# Designing a minibinder for a Pasteurellaceae mobilization protein

The target is a mobilization protein from Pasteurellaceae, possibly a single domain of it: MTNSKIEKLKAQLQAEIEKEEARKQKIAVKFLKVIEEKINSDTNFKNLLSSHLSDLTEKEKQLFNFIFG

The starting binder is: GEERAQRRLLSIVLSIMEEFVESVRRTSSSREEVEELAELAAEFLEEFFDRFEEKLRAELGPEDEERRERLVREYREMAGARLEEALRRIREAQ

Modelled complex:
Amino acid sequence: MTNSKIEKLKAQLQAEIEKEEARKQKIAVKFLKVIEEKINSDTNFKNLLSSHLSDLTEKEKQLFNFIFG
Amino acid sequence: GEERAQRRLLSIVLSIMEEFVESVRRTSSSREEVEELAELAAEFLEEFFDRFEEKLRAELGPEDEERRERLVREYREMAGARLEEALRRIREAQ
């Protein structure tokens, strides 16, 4: 496999990575919009979600930000 | 330690997901909408587990990689079982 062929394969891989990241972003945005809608329409859901989030320790918050940041 | 915080976060994400599906059941007017939103939640969970594994891979050595794989596999299986059960309850109620 030549160096030129290797570089073409690297470019193809990078393009696929970027497409996959865009797909993941679209899923995340769509899900978060539905979450927001349910927060506004369902007080029980809103309260339960707030309870889970208020119970996070600082270490758990740091891990969350690391995973999603 | 670190595994305890990882387990706690994974458990909270699963709980939020179950509560979301139940909220969809309470507030949606059609089974098709409930199933569509549940599938969206399942896709989000898969992306969350993939991101969790990916972000932690660079910080863990080879000996920690097997432990991480087992942890993520355990929670993926739990998520699948909980989502299947939630969907089963929704179908039986309708």
């Amino acid at each position: 496999m030549t160096n030129s062929k290797i570089e073409k394969l690297k470019a193809q891989l990078q393009a696929e990575i970027e497409k996959e990241e865009a797909r993941k972003q679209k899923i995340a945005v769509k899900f978060l919009k539905v979450i927001e809608e349910k927060i506004n329409s369902d007080t029980n859901f809103k309260n339960l979600l707030s309870s889970h989030l208020s119970d996070l320790t600082e270490k758990e918050k740091q891990l969350f930000n690391f995973i999603f940041g | 330690g670190e595994e305890r915080a990882q387990r706690r976060l994974l458990s909270i994400v699963l709980s939020i997901m179950e509560e979301f599906v139940e909220s969809v059941r309470r507030t949606s007017s059609s089974r098709e909408e409930v199933e569509e939103l549940a599938e969206l939640a399942a896709e989000f969970l898969e992306e969350f587990f993939d991101r969790f594994e990916e972000k932690l891979r660079a910080e863990l050595g080879p000996e920690d990689e097997e432990r991480r794989e087992r942890l993520v596999r355990e929670y993926r299986e739990m998520a699948g079982a909980r989502l299947e059960e939630a969907l089963r309850r929704i179908r039986e109620a309708q």

Every structure and every effect on binding described here comes from computation, not from experiment.

## The two contact helices

Round 1 makes the change E47V in the binder's second helix, where Glu47 lies against the target's Lys24. Carrying E47V, the binder is predicted to bind far more strongly than the starting design, and it becomes the parent sequence. Val47 keeps Lys24 and also reaches the target's Ile27, while the binder's Asp50 forms a salt bridge with Lys24 and its Arg51 trades contact with target Ile67 for a hydrogen bond to Gln25. Valine plausibly offers Ile27 a nonpolar partner while Asp50 answers the lysine's charge.

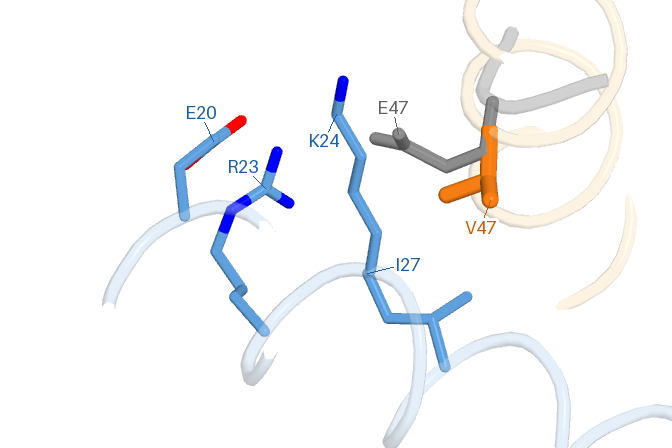
E47V is shown near target Glu20, Arg23, Lys24 and Ile27, with the old side chain gray, the new one orange and the target's residues blue. The close-ups each come from a single predicted structure, whose polar contacts are dashed; some don't hold up in repeat predictions, and the text doesn't count them.

Round 2 tries F20A/L40F/F44W/E59D. The binder's Phe20 sits among target Phe31, Val34, Ile35, Lys38 and Phe45. Its Leu40 and Phe44 also meet Phe31, and its Glu59 meets Phe66. This variant is predicted to lose a great deal of affinity, and no reliable bound structure emerges. Removing the Phe20 ring could leave a hydrophobic cavity, though the larger residues at 40 and 44 might also crowd the site.

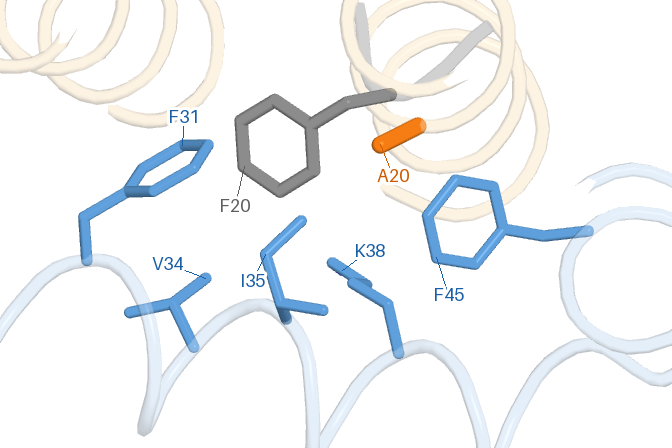
F20A is laid onto the earlier design's pose, with target Phe31, Val34, Ile35, Lys38 and Phe45.

Round 3 brings A5R/L9M/I12H/D50Y. On the target, Ala5 grazes Glu60, Leu9 touches Leu63 and Phe64, Ile12 touches His52 and Leu56, and Asp50 pairs with Lys24. Introduce these changes and you get no real shift in predicted binding, so the parent sequence stays. Met9 keeps leucine's partners, Arg5 reaches Lys59 and Glu60, and His12 hydrogen-bonds to His52 and Asp55. Tyr50 gives up the salt bridge, so gains and losses may cancel.

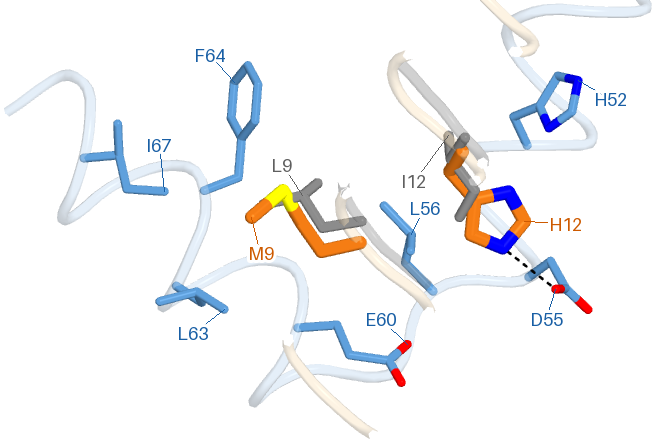
L9M and I12H appear with target His52, Asp55, Leu56, Leu63 and Phe64.

## Around the target's His52 and Phe31

Round 4 tests E19F. The binder's Glu19 rests against target Phe45 and Leu48 and hydrogen-bonds to His52. The predicted effect on binding is strongly negative. Phe19 touches the same residues but cannot make the hydrogen bond. Despite its hydrophobic neighbors, this position seems to need a polar tip, or to lack room for a ring.

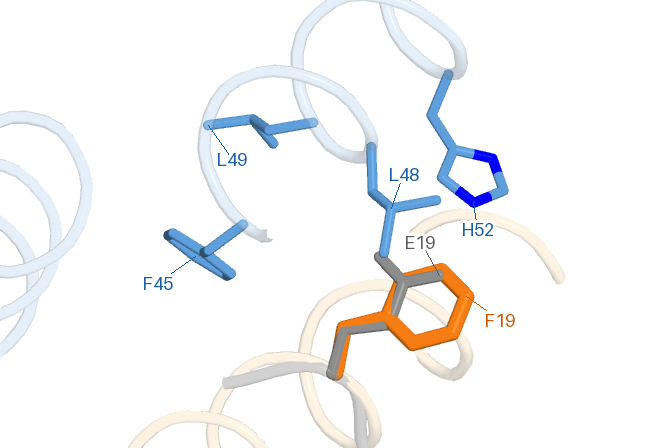
E19F is shown with target Phe45, Leu48, Leu49 and His52.

Round 5 makes F44Y, at a binder residue touching target Ala28, Phe31 and Phe68. Carrying F44Y, the binder is expected to bind about as well as the parent sequence, which is retained. Tyr44 keeps all those partners, suggesting that the ring does the work and the hydroxyl is merely tolerated.

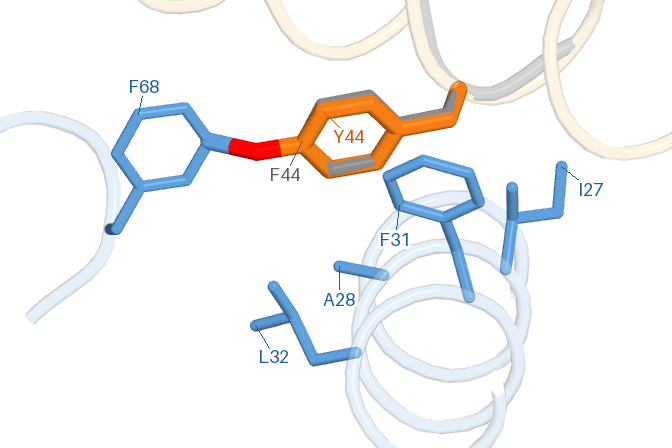
F44Y is shown with target Ile27, Ala28, Phe31, Leu32 and Phe68.

Round 6 combines A5N/I16S/E19V/K55V. On the target, Ala5 brushes Glu60, Ile16 contacts Leu49 and His52, Glu19 bonds to His52, and Lys55 touches Phe66. The variant loses much of its predicted affinity. Asn5 remains marginal and Val55 adds Leu63, but Ser16 only skims its neighbors and Val19 loses His52. Weaker packing at 16 and the missing hydrogen bond at 19 are both plausible causes.

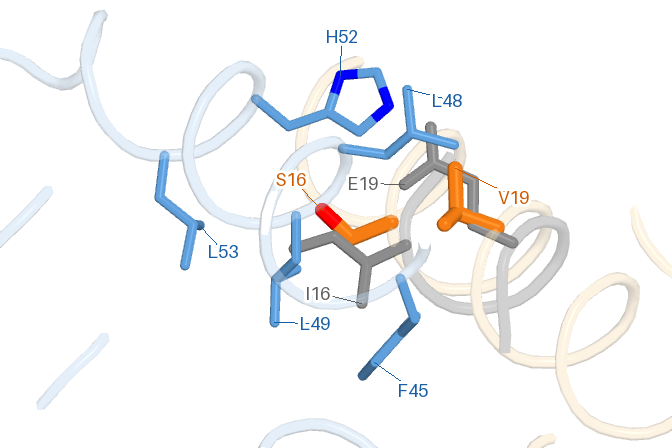
E19V and I16S appear with target Phe45, Leu48, Leu49, His52 and Leu53.

Round 7 tries F44L, replacing the binder ring that meets target Ala28, Phe31 and Phe68. Introduce F44L and the prediction is a decline in binding. Leu44 keeps both phenylalanines but exchanges Ala28 for Ile27, and the binder's Asp50 lets go of target Lys24. Since tyrosine is tolerated, a flat aromatic side chain probably fills this space better than a branched aliphatic one.

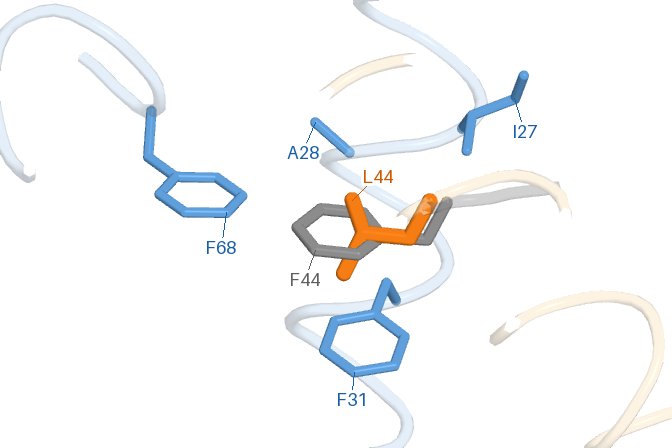
F44L is shown with target Ile27, Ala28, Phe31 and Phe68.

Round 8 makes A5V/I12R/E19D/A58I. On the target, Ala5 grazes Glu60, Ile12 meets His52 and Leu56, and Glu19 bonds to His52, while Ala58 has no consistent partner. The predicted effect on binding is positive, and the variant becomes the parent sequence. Val5 settles against Lys59 and Glu60, Arg12 adds contact with the acidic Asp55, and Ile58 still has no partner. Asp19 preserves the hydrogen bond with a shorter side chain. The binder's Arg51 also gains a salt bridge to target Glu21, although its Asp50 loses the one to Lys24. No single change can take the credit.

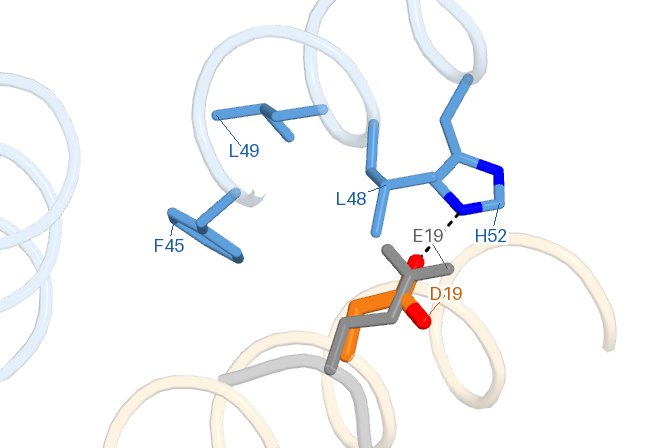
E19D is shown with target Phe45, Leu48, Leu49 and His52.

Round 9 tests I16P, where the binder's Ile16 contacts target Leu49 and His52. Carrying I16P, the binder is predicted to bind far more weakly than the parent sequence, and its placement on the target becomes uncertain. Proline lacks a backbone amide hydrogen and likely distorts the first helix, which supplies much of the interface.

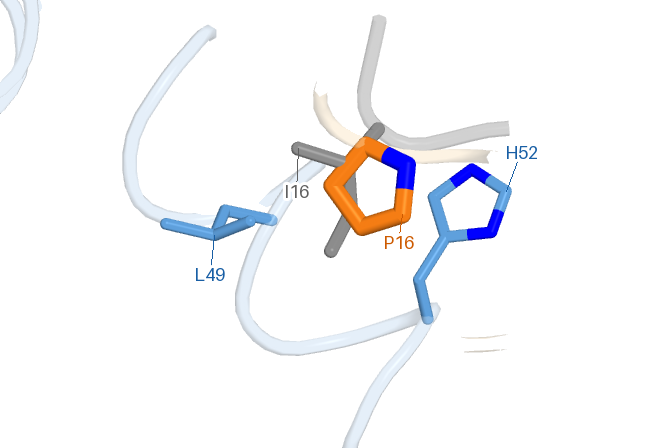
I16P is shown with target Leu49 and His52.

## The hydrophobic face and its borders

Round 10 brings R26L/E43D/V47A/F52M. The binder's Arg26 forms a salt bridge with target Asp42, Glu43 touches Ile27, Val47 touches Lys24 and Ile27, and Phe52 touches Ile67. This variant is predicted to lose affinity. Asp43 and Met52 keep their partners, but Leu26 has no lasting contact and Ala47 no longer reaches Ile27. Either loss could contribute, and the second fits the lesson of round 1.

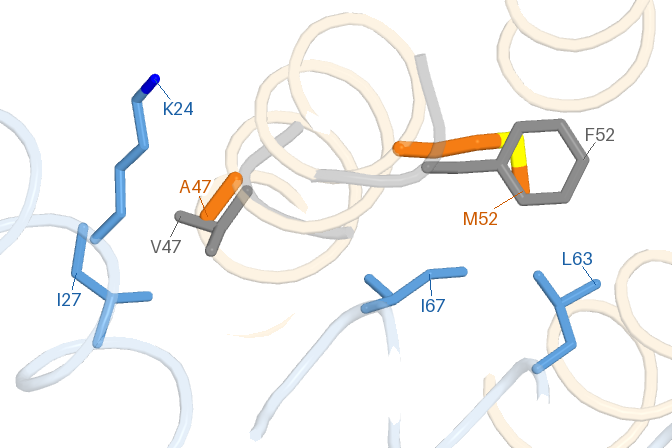
V47A and F52M appear with target Lys24, Ile27, Leu63 and Ile67.

Round 11 tries L9W/S23H/V47Y/F52L. On the target, Leu9 meets Leu63 and Phe64, Ser23 hydrogen-bonds to Asp42, Val47 meets Lys24 and Ile27, and Phe52 meets Ile67. Introduce this set and you get a steep decline in predicted binding, with no dependable model of the complex. Larger rings at 9, 23 and 47 may hold the surfaces apart, though that cannot be checked against contacts.

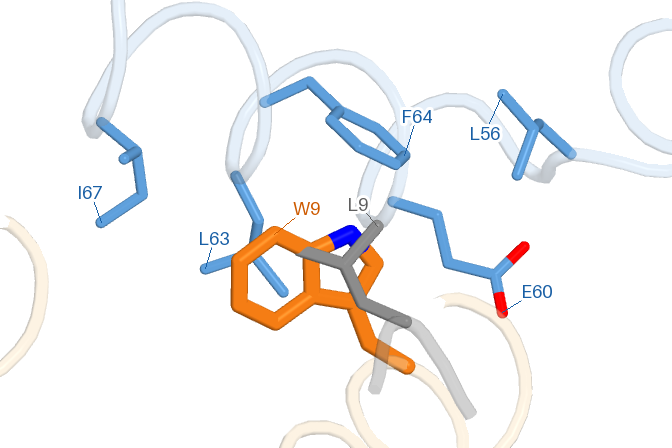
L9W is shown with target Leu56, Glu60, Leu63, Phe64 and Ile67.

Round 12 makes F20P/F48R/F52M. The binder's Phe20 occupies the patch around target Phe31, while Phe48 touches Ile67 and Phe68, and Phe52 touches Ile67. The computed effect on binding is severely negative, and the binding arrangement is unresolved. A proline within a helix and a charge against hydrophobic residues are each plausible explanations.

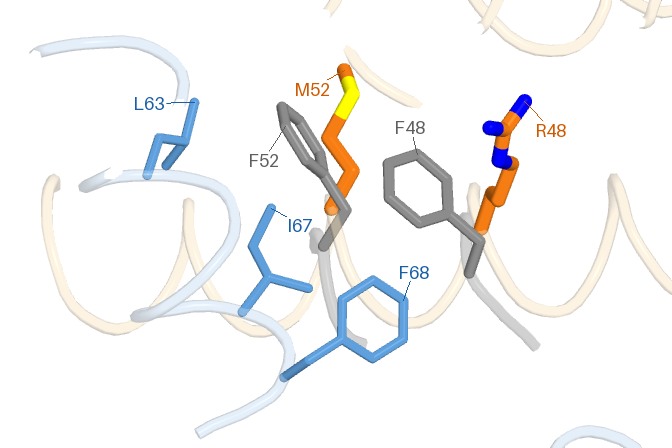
F48R and F52M are laid onto the earlier design's pose, with target Leu63, Ile67 and Phe68.

Round 13 combines Q6L/S23T/L40E/F44Y. On the target, Gln6 touches Leu63, Ser23 bonds to Asp42, Leu40 meets Lys30, Phe31 and Val34, and Phe44 meets Ala28 and Phe31. Carrying these changes, the binder is expected to bind much more weakly, and it finds no convincing position on the target. F44Y alone is neutral in round 5, so suspicion falls on the others, particularly a carboxylate at 40 pressed against nonpolar residues.

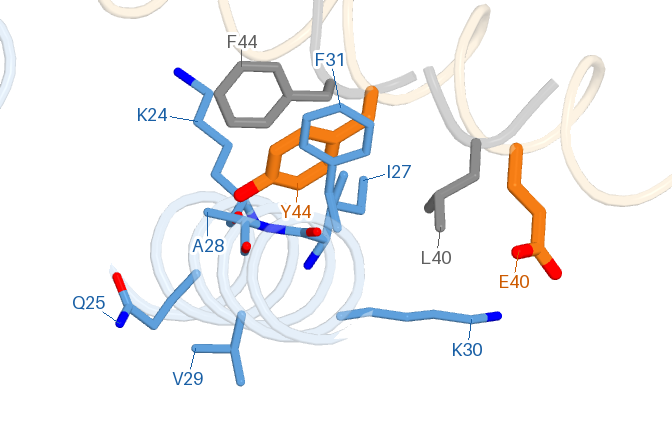
L40E and F44Y are laid onto the earlier design's pose, with target Ile27, Ala28, Lys30 and Phe31.

## The third helix and the contact face

Round 14 tests E77A in the binder's third helix, where Glu77 makes no sustained contact with the target. The E77A variant keeps its predicted affinity and is not carried forward. Ala77 also stays clear of the target, which likely explains the indifference.

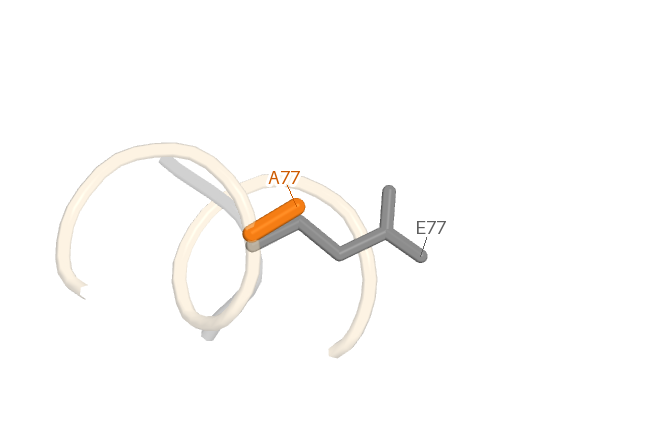
E77A is shown with no target residue close enough to draw.

Round 15 brings Q6E/I16V/F44T/F48V. On the target, Gln6 touches Leu63, Ile16 touches Leu49 and His52, Phe44 touches Ala28 and Phe31, and Phe48 touches Ile67 and Phe68. Introduce these and you get a large decline in predicted binding, without a trustworthy bound structure. Shrinking several hydrophobic side chains together probably leaves the interface underfilled.

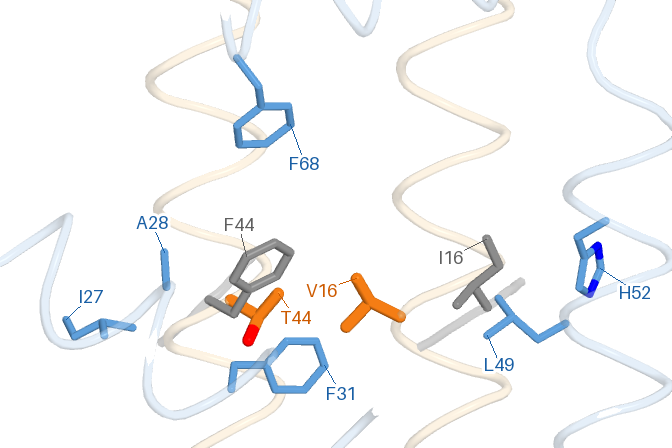
F44T and I16V are laid onto the earlier design's pose, with target Ala28, Phe31, Leu49, His52 and Phe68.

Round 16 tries L9Y/L40I/F52M/K55V. On the target, Leu9 meets Leu63 and Phe64, Leu40 meets Lys30, Phe31 and Val34, Phe52 meets Ile67, and Lys55 meets Phe66 and Ile67. The predicted effect on binding is negative. Tyr9 reaches Ile67, but Met52 and Val55 both lose it, Ile40 loses Val34, and the binder's Phe48 loses Phe68. The second helix seems to fit less closely, though no one change is isolated.

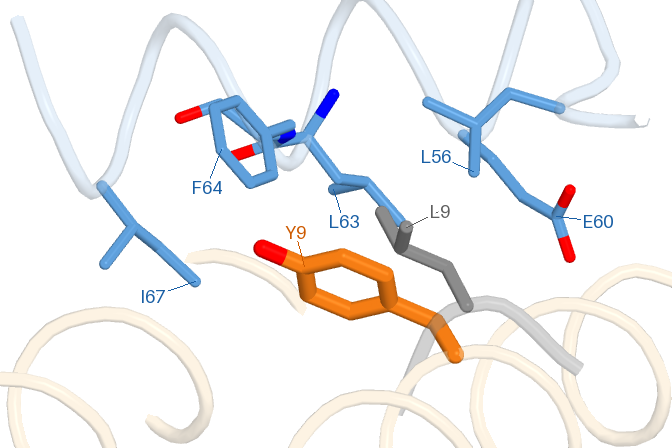
L9Y is shown with target Leu56, Glu60, Leu63, Phe64 and Ile67.

Round 17 makes S11E/M17V/E84R. The binder's Met17 touches target Phe31, while Ser11 and Glu84 have no regular target partner. Carrying these changes, the binder is predicted to bind more strongly, and it becomes the parent sequence. Val17 keeps Phe31, and Glu11 and Arg84 remain out of contact. The binder's Ala41 now touches Phe31, its Leu56 reaches target Leu63, and its Asp50 again pairs with Lys24. The smaller valine may let the helices settle closer, but the surface changes could also matter.

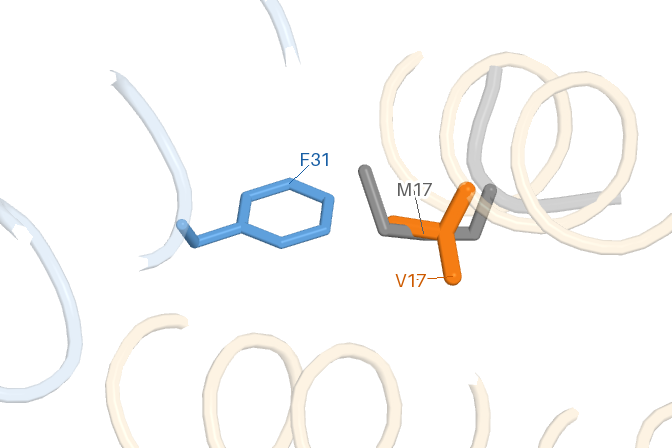
M17V is shown with target Phe31.

## Polar residues along the rim

Round 18 tests E43Q, where the binder's Glu43 lies against target Ile27. The variant is expected to keep its affinity, and the parent sequence stands. Gln43 holds the same contact, so the charge here appears to matter little.

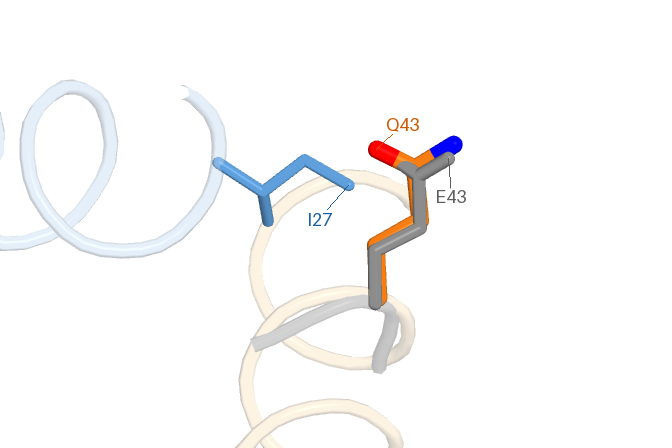
E43Q is shown with target Ile27.

Round 19 combines S15D/D19M/S23D/E59G. On the target, Ser15 brushes His52, Asp19 hydrogen-bonds to His52, Ser23 hydrogen-bonds to Asp42, and Glu59 touches Phe66. Introduce these and you get a decline in predicted binding. Asp15 remains marginal, Met19 adds Leu49 but forfeits the hydrogen bond, and Gly59 loses Phe66. Asp23 gains a salt bridge with target Lys38 but sits near the like charge of Asp42. Repulsion and lost hydrogen bonds may outweigh the new contacts.

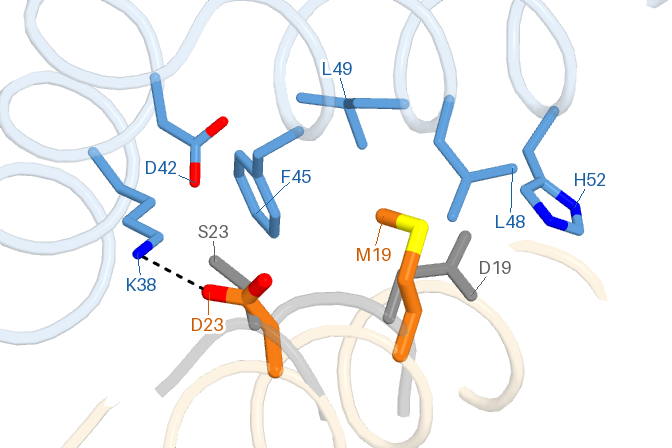
D19M and S23D appear with target Lys38, Asp42, Phe45, Leu48, Leu49 and His52.

## The whole interface

The best design is the parent sequence from round 17. It carries A5V/S11E/I12R/M17V/E19D/E47V/A58I/E84R and is predicted to bind far better than the starting design, with a confidently modelled interface.

Its sequence is: GEERVQRRLLERVLSIVEDFVESVRRTSSSREEVEELAELAAEFLEVFFDRFEEKLRIELGPEDEERRERLVREYREMAGARLREALRRIREAQ

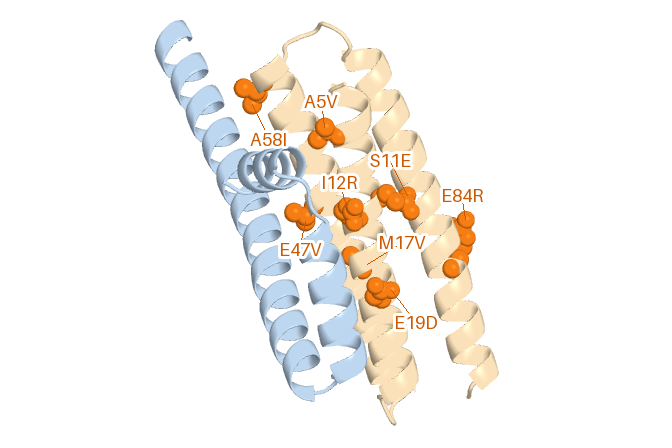
The final complex has the target in pale blue and the binder in pale orange, with side chains that differ from the start as orange spheres.

The predictions favor a continuous hydrophobic face across the binder's first two helices. Binder Phe20 and Phe44 surround the target's Phe31, supported by Val17 and Leu40, and position 44 prefers phenylalanine or tyrosine to leucine. Binder Leu9, Ile16, Phe48 and Phe52 cover target Leu49, Leu63, Phe64, Ile67 and Phe68, although most evidence for their importance comes from combined changes. The clearest single predicted gain is valine at binder position 47, against target Lys24 and Ile27.

Around that face, the models favor matched polar partners: an acidic residue at binder position 19 to hydrogen-bond with target His52, and Ser23 and Arg26 facing target Asp42. The best design also pairs its Arg8, Asp50 and Arg51 with target Glu60, Lys24 and Glu21, respectively. The predictions argue against proline in the first helix and hydrophobic replacements at 19. More tentatively, they disfavor shrinking the central aromatics, placing charges on the hydrophobic face and putting an acid beside the target's Asp42.